Review of a minibinder against an AraC-type sugar-binding domain

The target was an AraC-type arabinose-binding/dimerisation domain-containing protein from Burkholderiales: MALPHAQPLDIINVGPLGPDLARAVSTSLIKTDRLQLLHLVLPAHHDQPPHHVDEECTIQCLEGDVEVVWPGGTRRLRPGQLLLLPGKQKHSLRARSTCAVLVTLVLHNGDAGHGGGAGARTLQGDQN

The starting design was a 67-residue minibinder: GRIELEVSANLVPLYNENDEPIVMVLFRVEDSEGESFRHTKYIPPSELERLDEIADEVEAAVRRELQ

The predicted pose of the binder on its target:
């Protein structure tokens, strides 16, 4: 209950963080049975390692400079640009500068069971 | 004195480059002044049962960084 996914009809601001980007953290914004949206912040020269998901996903650069890298090539995304990855496409993200990226994951029922419903949690109380 | 830290996490199921299931865990550690510290870990799904222990390790690492 303490974990902050948006509720239906909530407005989520994904505009540029500007000066706040340097201290921003990556989060999951939306998680439903069908979709997960991630706001990923990658510091300059810190990369997301190679990975993939079963279904299609989109990667949108919100600010900064990111490359999407796969065995057959690369694509550099400027703010406001996005691309579609087909299901199971192995790729990594390479931060050319500190960047913020909006990732939309399409889910199917099996993926939702691995980490979806219990994913975000707060450890309040354990400290006291 | 002990610094009060709050740890939360989001889970993102993925597959690694060897087609094995892996979970990207987006930890957020926040101090009492509202400063946030980012820690991302990639763990196998079998380690999700240890998530509380892993969160404690992340918290401890952040405490050491705040010295």
């Amino acid at each position: 209950m303490a974990l902050p996914h948006a509720q239906p009809l909530d407005i989520i601001n994904v505009g540029p963080l500007g000066p706040d980007l340097a201290r921003a953290v990556s989060t999951s914004l939306i998680k439903t049975d069908r979709l997960q949206l991630l706001h990923l912040v990658l510091p300059a020269h810190h990369d997301q390692p190679p990975h993939h998901v079963d279904e299609e996903c989109t990667i949108q650069c919100l600010e900064g400079d990111v490359e999407v890298v796969w065995p057959g090539g690369t694509r550099r995304l400027r703010p406001g640009q996005l691309l579609l990855l087909p299901g199971k496409q192995k790729h990594s993200l390479r931060a050319r500068s500190t960047c913020a990226v909006l990732v939309t994951l399409v889910l199917h029922n099996g993926d939702a069971g691995h980490g979806g419903g219990a994913g975000a949690r707060t450890l309040q109380g354990d400290q006291n | 004195g002990r610094i009060e830290l709050e740890v939360s996490a989001n889970l993102v199921p993925l597959y690694n480059e060897n087609d094995e299931p892996i979970v990207m865990v987006l930890f957020r550690v926040e101090d009492s002044e509202g400063e946030s510290f980012r820690h991302t870990k990639y763990i196998p799904p079998s380690e999700l049962e240890r998530l509380d222990e892993i969160a404690d390790e992340v918290e401890a690492a952040v405490r050491r960084e705040l010295q």

The site combined target strand residues, including Ser28, Gln36, Leu38 and Arg121 to Leu123, with the N-terminus and loops around Val25, His52, Lys90 and His114. The binder faced it with three strands and a helix. All structures and binding outcomes here were computed, not measured. Each trial made one or more swaps in the working design, the best one so far.

Trial 1. Leu11→Phe changed a first-strand residue lying against target Gly115, and Pro45→Ala a loop residue with no lasting contact. The modelled interaction got stronger, and both swaps were kept. The Phe11 backbone hydrogen-bonded to target Gln36, while target His114 gained contacts with binder Ala45, Pro21, Leu14 and Ile22. That closer fit may explain the gain, though neither swap was tested alone.

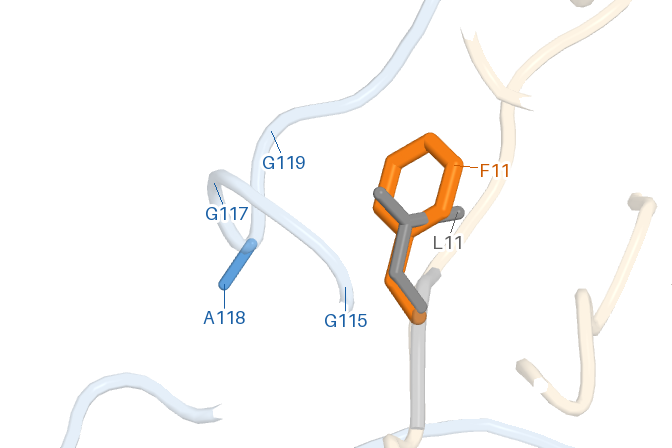
Leu11→Phe near target Gly115 and Ala118, with the old side chain gray, the new one orange and target residues blue. These views use one predicted model apiece and draw its polar contacts as dashes; the text counts only contacts that most of the models share.

Trial 2. Leu5→Gln, Val12→Ser, Tyr42→Lys and Asp56→Arg came together. Leu5 had no regular partner, Val12 touched target Leu38, Tyr42 rested on target Gln48 and Pro49, and Asp56 formed a salt bridge with target Arg121. The variant scored far below the working design and could not be placed reliably. Lost nonpolar packing and a positive charge facing arginine were both plausible causes.

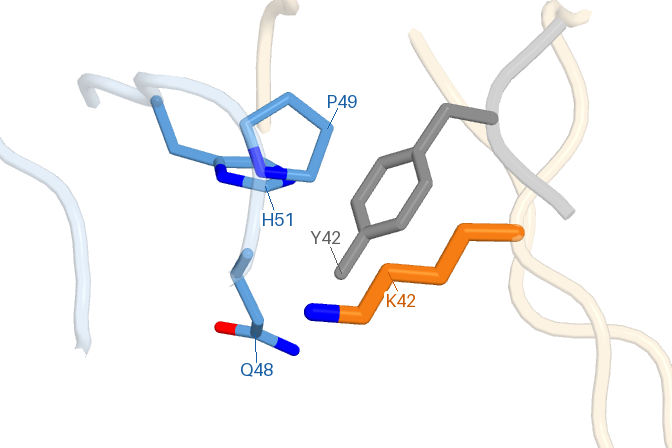
Tyr42→Lys beside target Gln48, Pro49 and His51.

Trial 3. The swaps were Asn10→Gln, Tyr15→Arg, Glu17→Ala and Ala45→Pro. On the target, Asn10 had bonded to Ser28, Tyr15 had met His52, Asp54 and His114, Glu17 had met Pro50 and Lys90, and Ala45 had touched His114. By the model, this variant was less likely to bind. Arg15 made a salt bridge with target Asp54, but several contacts with target His114 disappeared, which probably outweighed it.

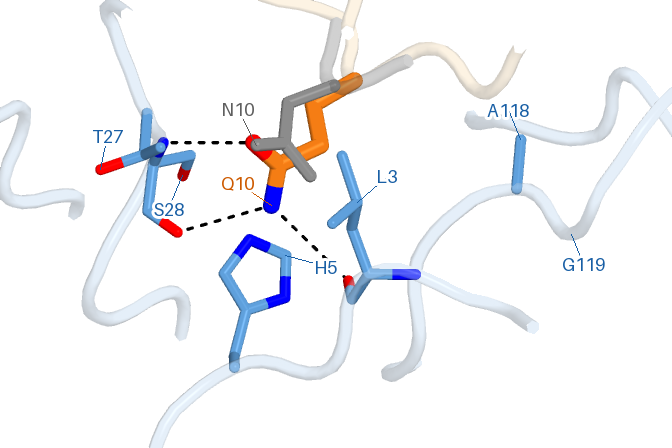
Asn10→Gln near target Leu3, His5 and Ser28.

Trial 4. Asn10→Gln returned with Val7→Ile, Arg38→Pro and Glu59→Lys. Asn10 had bonded to target Ser28, Val7 had grazed target Arg121 to Leu123, and Arg38 had bonded to target Ala22 and Ala24 beside Val25; Glu59 had no lasting contact. The variant scored above the working design and replaced it. Gln10 hydrogen-bonded to the backbones of both target Leu3 and Ser28, Pro38 still touched target Val25, and Ile7 brushed target Met1. The longer amide's reach may have helped, but its contribution was not isolated.

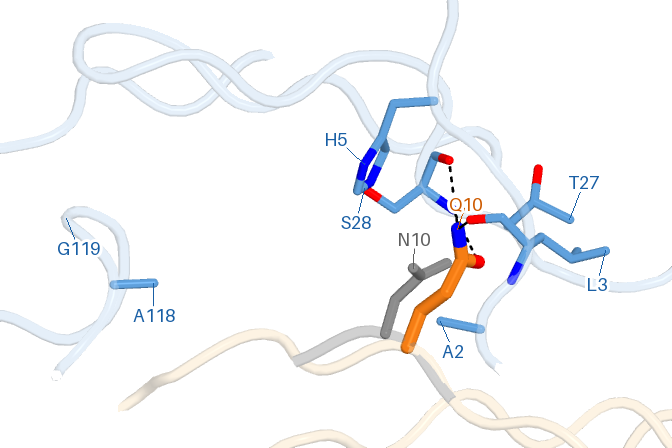
Asn10→Gln among target Ala2, Leu3, Thr27 and Ser28.

Trial 5. Glu35→Asp shortened a third-strand residue that only skimmed target Arg23. The prediction was about level, and the swap was not kept. Asp35 had no persistent contact, suggesting that this peripheral position contributed little.

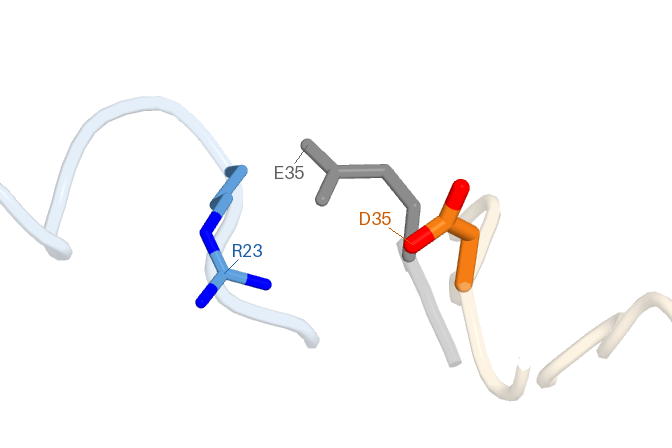
Glu35→Asp near target Arg23.

Trial 6. Ser8→Thr added a methyl group to a first-strand residue that bonded to the target Met1 backbone and touched target Ala2. The modelled interaction was essentially unchanged, so serine stayed. Thr8 lay against target Ala2 and Thr122 without the hydrogen bond, perhaps an even trade.

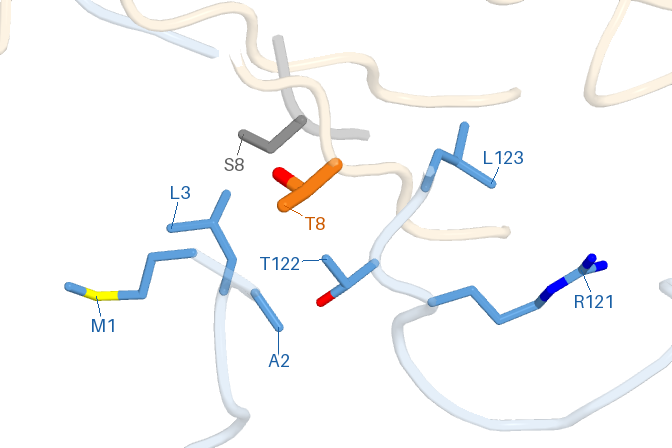
Ser8→Thr beside target Met1, Ala2 and Thr122.

Trial 7. Ser8→Arg, Val12→Met, Leu26→Tyr and Glu35→Asp spanned the three strands. Ser8 had contacted target Met1 and Ala2, Val12 target Leu38, Leu26 target Ser26 and Thr27, and Glu35, faintly, target Arg23. Binding became far less likely by the model, which found no dependable arrangement. Since Asp35 alone had been neutral, crowding by the three larger side chains was the likelier cause.

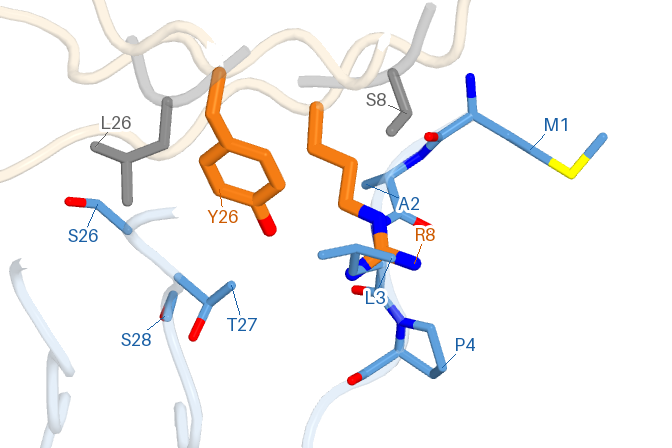
Ser8→Arg and Leu26→Tyr, overlaid on the earlier design's pose, near target Met1, Ala2, Ser26 and Thr27.

Trial 8. Ala9→Ser, Tyr15→Phe, Leu26→Tyr and Tyr42→Ile were combined. Ala9 had no regular partner, Tyr15 paired with target His52, Leu26 met target Ser26 and Thr27, and Tyr42 bonded to target Gln48 and covered Pro49. The result fell far below the working design, with no trustworthy placement. Tyr26 and the removal of Tyr42 had each featured in an earlier large drop, making both suspects.

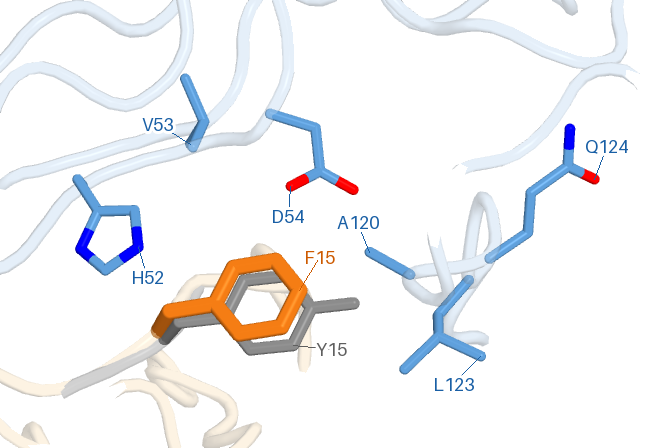
Tyr15→Phe beside target His52, Val53 and Asp54.

Trial 9. Pro13→Ser replaced a first-strand proline in marginal contact with target Gln36 and Val53. The modelled interaction strengthened, and Ser13 joined the working design. It hydrogen-bonded to the backbones of target His114 and Gly115, while binder Asp52 gained a salt bridge with target Arg121. Serine offers a hydroxyl and a backbone NH that proline lacks, which probably suited the exposed backbone of this glycine-rich loop.

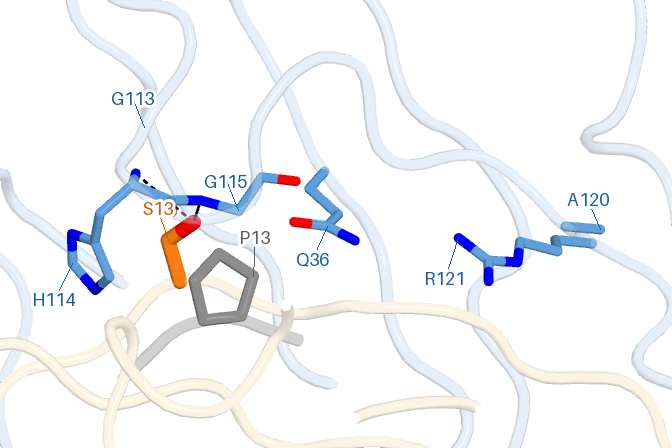
Pro13→Ser near target Gln36, His114 and Gly115.

Trial 10. Ile7→Gln and Tyr42→Gln put amides at two packing positions. Ile7 now lay against target Leu123 and paired with its backbone, while Tyr42 covered target Gln48 and Pro49. The predicted interaction was far weaker, and no reliable complex emerged. Flexible, polar glutamine probably replaced one or both nonpolar surfaces poorly.

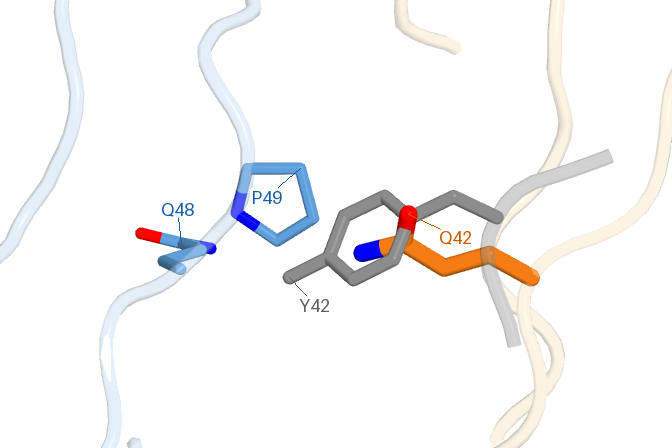
Tyr42→Gln beside target Gln48 and Pro49.

Trial 11. This trial made Phe11→Ala, Ser13→Glu, Glu17→Ala and Arg28→Gln. On the target, Phe11 had leaned on Arg121, Ser13 had bonded to His114 and Gly115, Glu17 had touched Pro50, and Arg28 had met Leu3 and Val25. The variant scored below the working design. Ala11 and Ala17 kept their backbone bonds but lost their packing, Glu13 made no bond to target Gly115, and Gln28 no longer reached target Val25. These small losses may have added up.

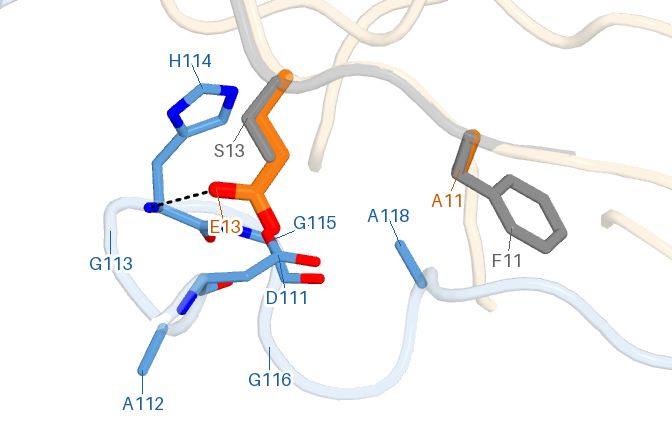
Ser13→Glu and Phe11→Ala along the target loop around His114 and Gly115.

Trial 12. Ala9→Asn enlarged a first-strand residue whose backbone paired with that of target Arg121. The modelled interaction got weaker. The binder shifted, leaving Asn9 in glancing contact with the target's N-terminus and Asp126, and Ile7 parted from target Leu123. The close strand pairing apparently had little room for asparagine.

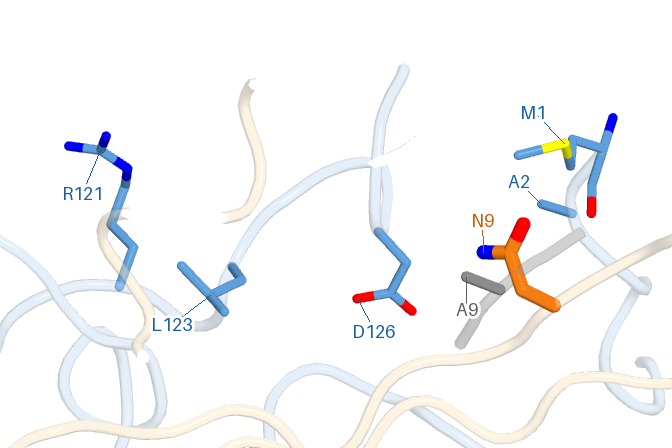
Ala9→Asn near target Met1, Arg121, Leu123 and Asp126.

Trial 13. Ile7→Val, Ser8→Thr, Phe11→Leu and Lys59→Glu were made together. Ile7 had paired with target Leu123, Ser8 had bonded to target Met1, Phe11 had met target Gln36 and Arg121, and Lys59 had grazed target Gly125 and Asp126. The variant scored far lower and had no convincing placement. Thr8 had been tolerated earlier, so suspicion fell on the three returns to starting residues.

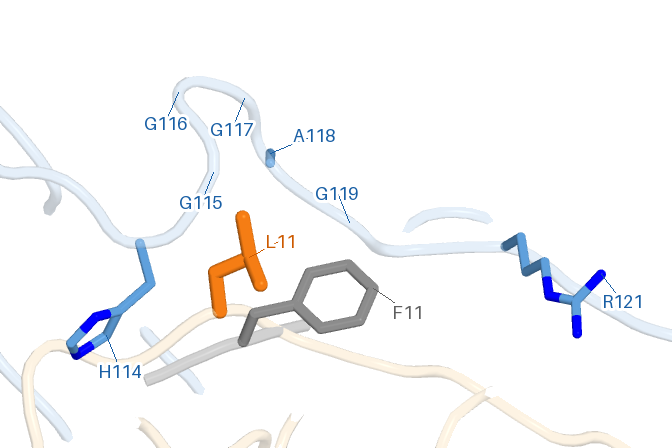
Phe11→Leu near target His114, Gly115 and Arg121.

Trial 14. Ile7→Tyr enlarged the residue against target Leu123, and Leu26→Val shortened the one against target Ser26 and Thr27. By the model, the variant was far less likely to bind, and its position was uncertain. The ring may have crowded the strand pairing, or valine may have left a gap.

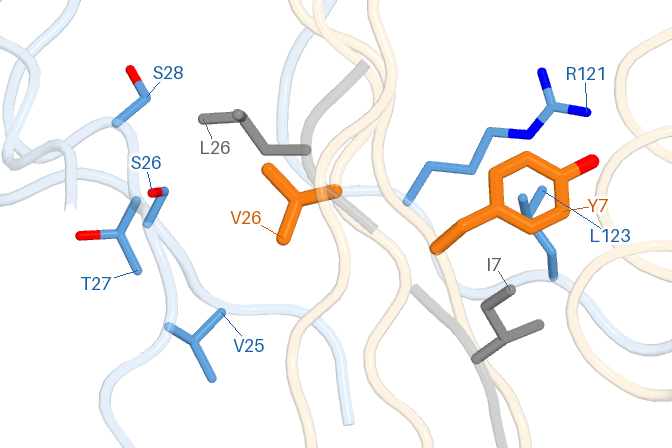
Ile7→Tyr and Leu26→Val, overlaid on the earlier design's pose, near target Ser26, Thr27 and Leu123.

Trial 15. Ile7→Val and Lys59→Glu were retried as a pair, altering the contact with target Leu123 and the faint one with target Gly125 and Asp126. The modelled interaction became far weaker, with no dependable complex. Valine offers less packing surface, and glutamate might repel target Asp126. Early working designs had carried both residues, however, so their cost probably depended on the surrounding sequence.

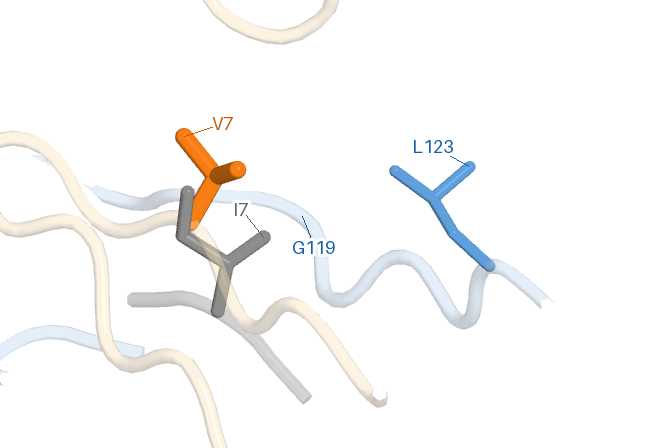
Ile7→Val near target Gly119 and Leu123.

Trial 16. Gln10→Ile replaced the amide that bonded to the backbones of target Leu3 and Ser28. The variant scored far below the working design. Ile10 found no lasting partner, the binder shifted, and Ile7 lost its pairing with target Leu123. An isoleucine side chain cannot hydrogen-bond, which suggested that the amide had held the first strand in position.

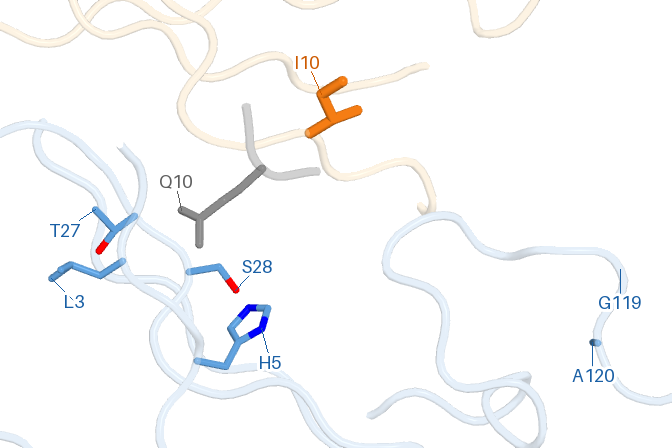
Gln10→Ile among target Leu3, Ser28 and Ala120.

Trial 17. Tyr42→Ser removed the ring resting on target Gln48 and Pro49, while Arg63→Gln changed a helix residue that skimmed target Asp126 and Asn128. Predicted binding was far weaker. Neither new residue held a contact, and the bond from Ser13 to target His114 and the salt bridge from Asp52 to target Arg121 also went. Losing the ring seemed the likelier cause, although it was not tested alone.

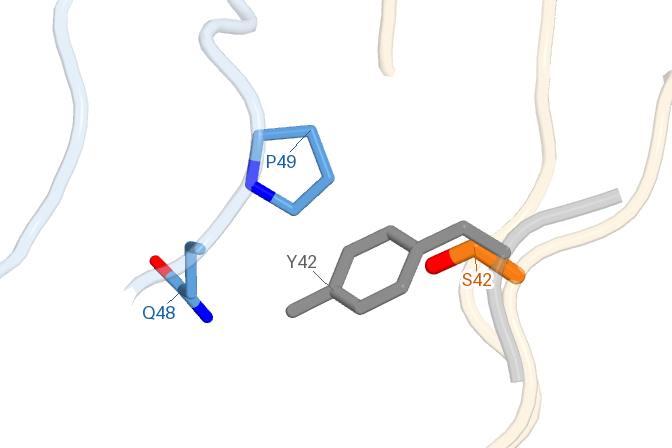
Tyr42→Ser beside target Gln48 and Pro49.

Trial 18. The swaps were Phe11→Leu, Tyr15→Ser, Arg28→Val and Pro38→Tyr. On the target, Phe11 had lain against Arg121, Tyr15 against His52, Asp54 and His114, Arg28 against Leu3 and Val25, and Pro38 against Val25. The model rated binding far less likely and could not settle on an arrangement. Removing two interface rings may have mattered, but no single swap could be blamed.

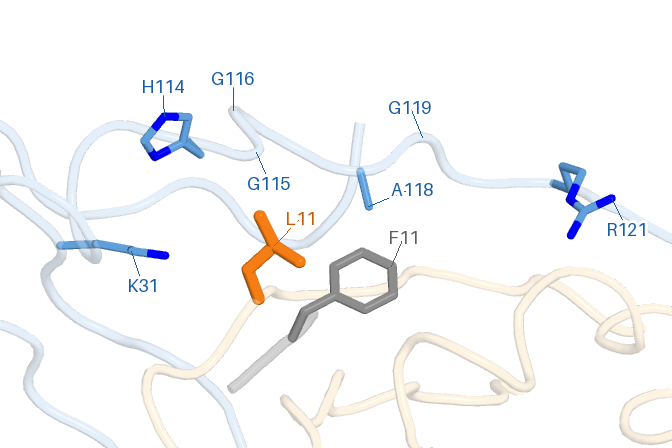
Phe11→Leu near target Lys31, Gly115 and Arg121.

Trial 19. Glu17→Trp changed a loop residue touching target Pro50 and Lys90, and Arg63→Tyr one brushing target Asp126 and Asn128. The modelled interaction weakened. Trp17 added contacts with target His51, Pro71 and His91, but Tyr63 held none, and salt bridges from Asp19 to target Lys90 and from Asp52 to target Arg121 disappeared. The extra surface apparently did not repay those losses.

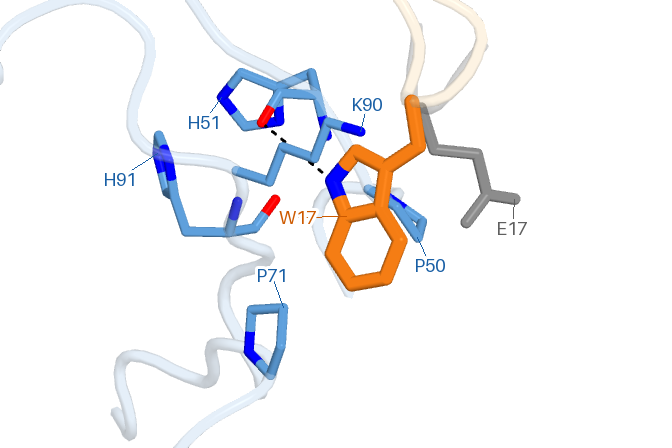
Glu17→Trp among target Pro50, His51, Pro71, Lys90 and His91.

The best design came from trial 9 and carried Val7→Ile, Asn10→Gln, Leu11→Phe, Pro13→Ser, Arg38→Pro, Pro45→Ala and Glu59→Lys. It scored far above the start, with a confidently predicted interface.

Its sequence was: GRIELEISAQFVSLYNENDEPIVMVLFRVEDSEGESFPHTKYIPASELERLDEIADEVKAAVRRELQ

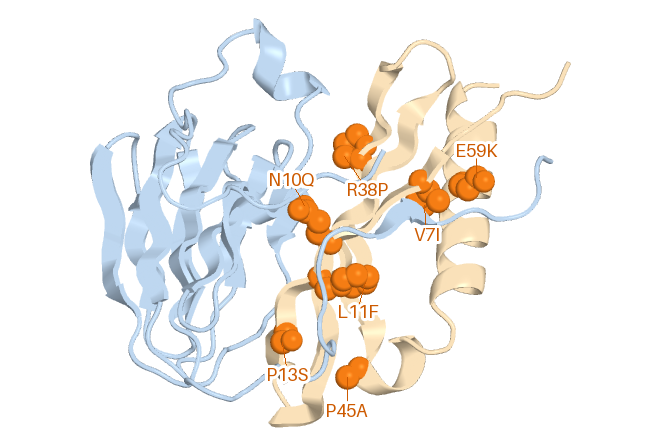
The whole final complex, with the target pale blue, the binder pale orange and side chains that differ from the start as orange spheres.

The predictions favored a binder whose first strand carried the interface, with backbone bonds from positions 7, 9, 11 and 15 to target Leu123, Arg121, Gln36 and His52, respectively. Single swaps gave the clearest preferences: a small alanine at 9, an amide at 10 to reach the backbones of target Leu3 and Ser28, and serine at 13 for the target His114 loop.

Combined swaps gave less direct support for Ile7, Val12 and Leu26 as closely fitted aliphatic residues, for aromatic rings at binder positions 11, 15 and 42, and for Ala45 and Lys59. They also favored keeping the salt bridges from Asp19 and Asp52 to target Lys90 and Arg121. The changes to avoid, by the model, were asparagine at binder position 9, a nonpolar replacement at 10, and combinations that resized the aliphatic contacts or removed Tyr42.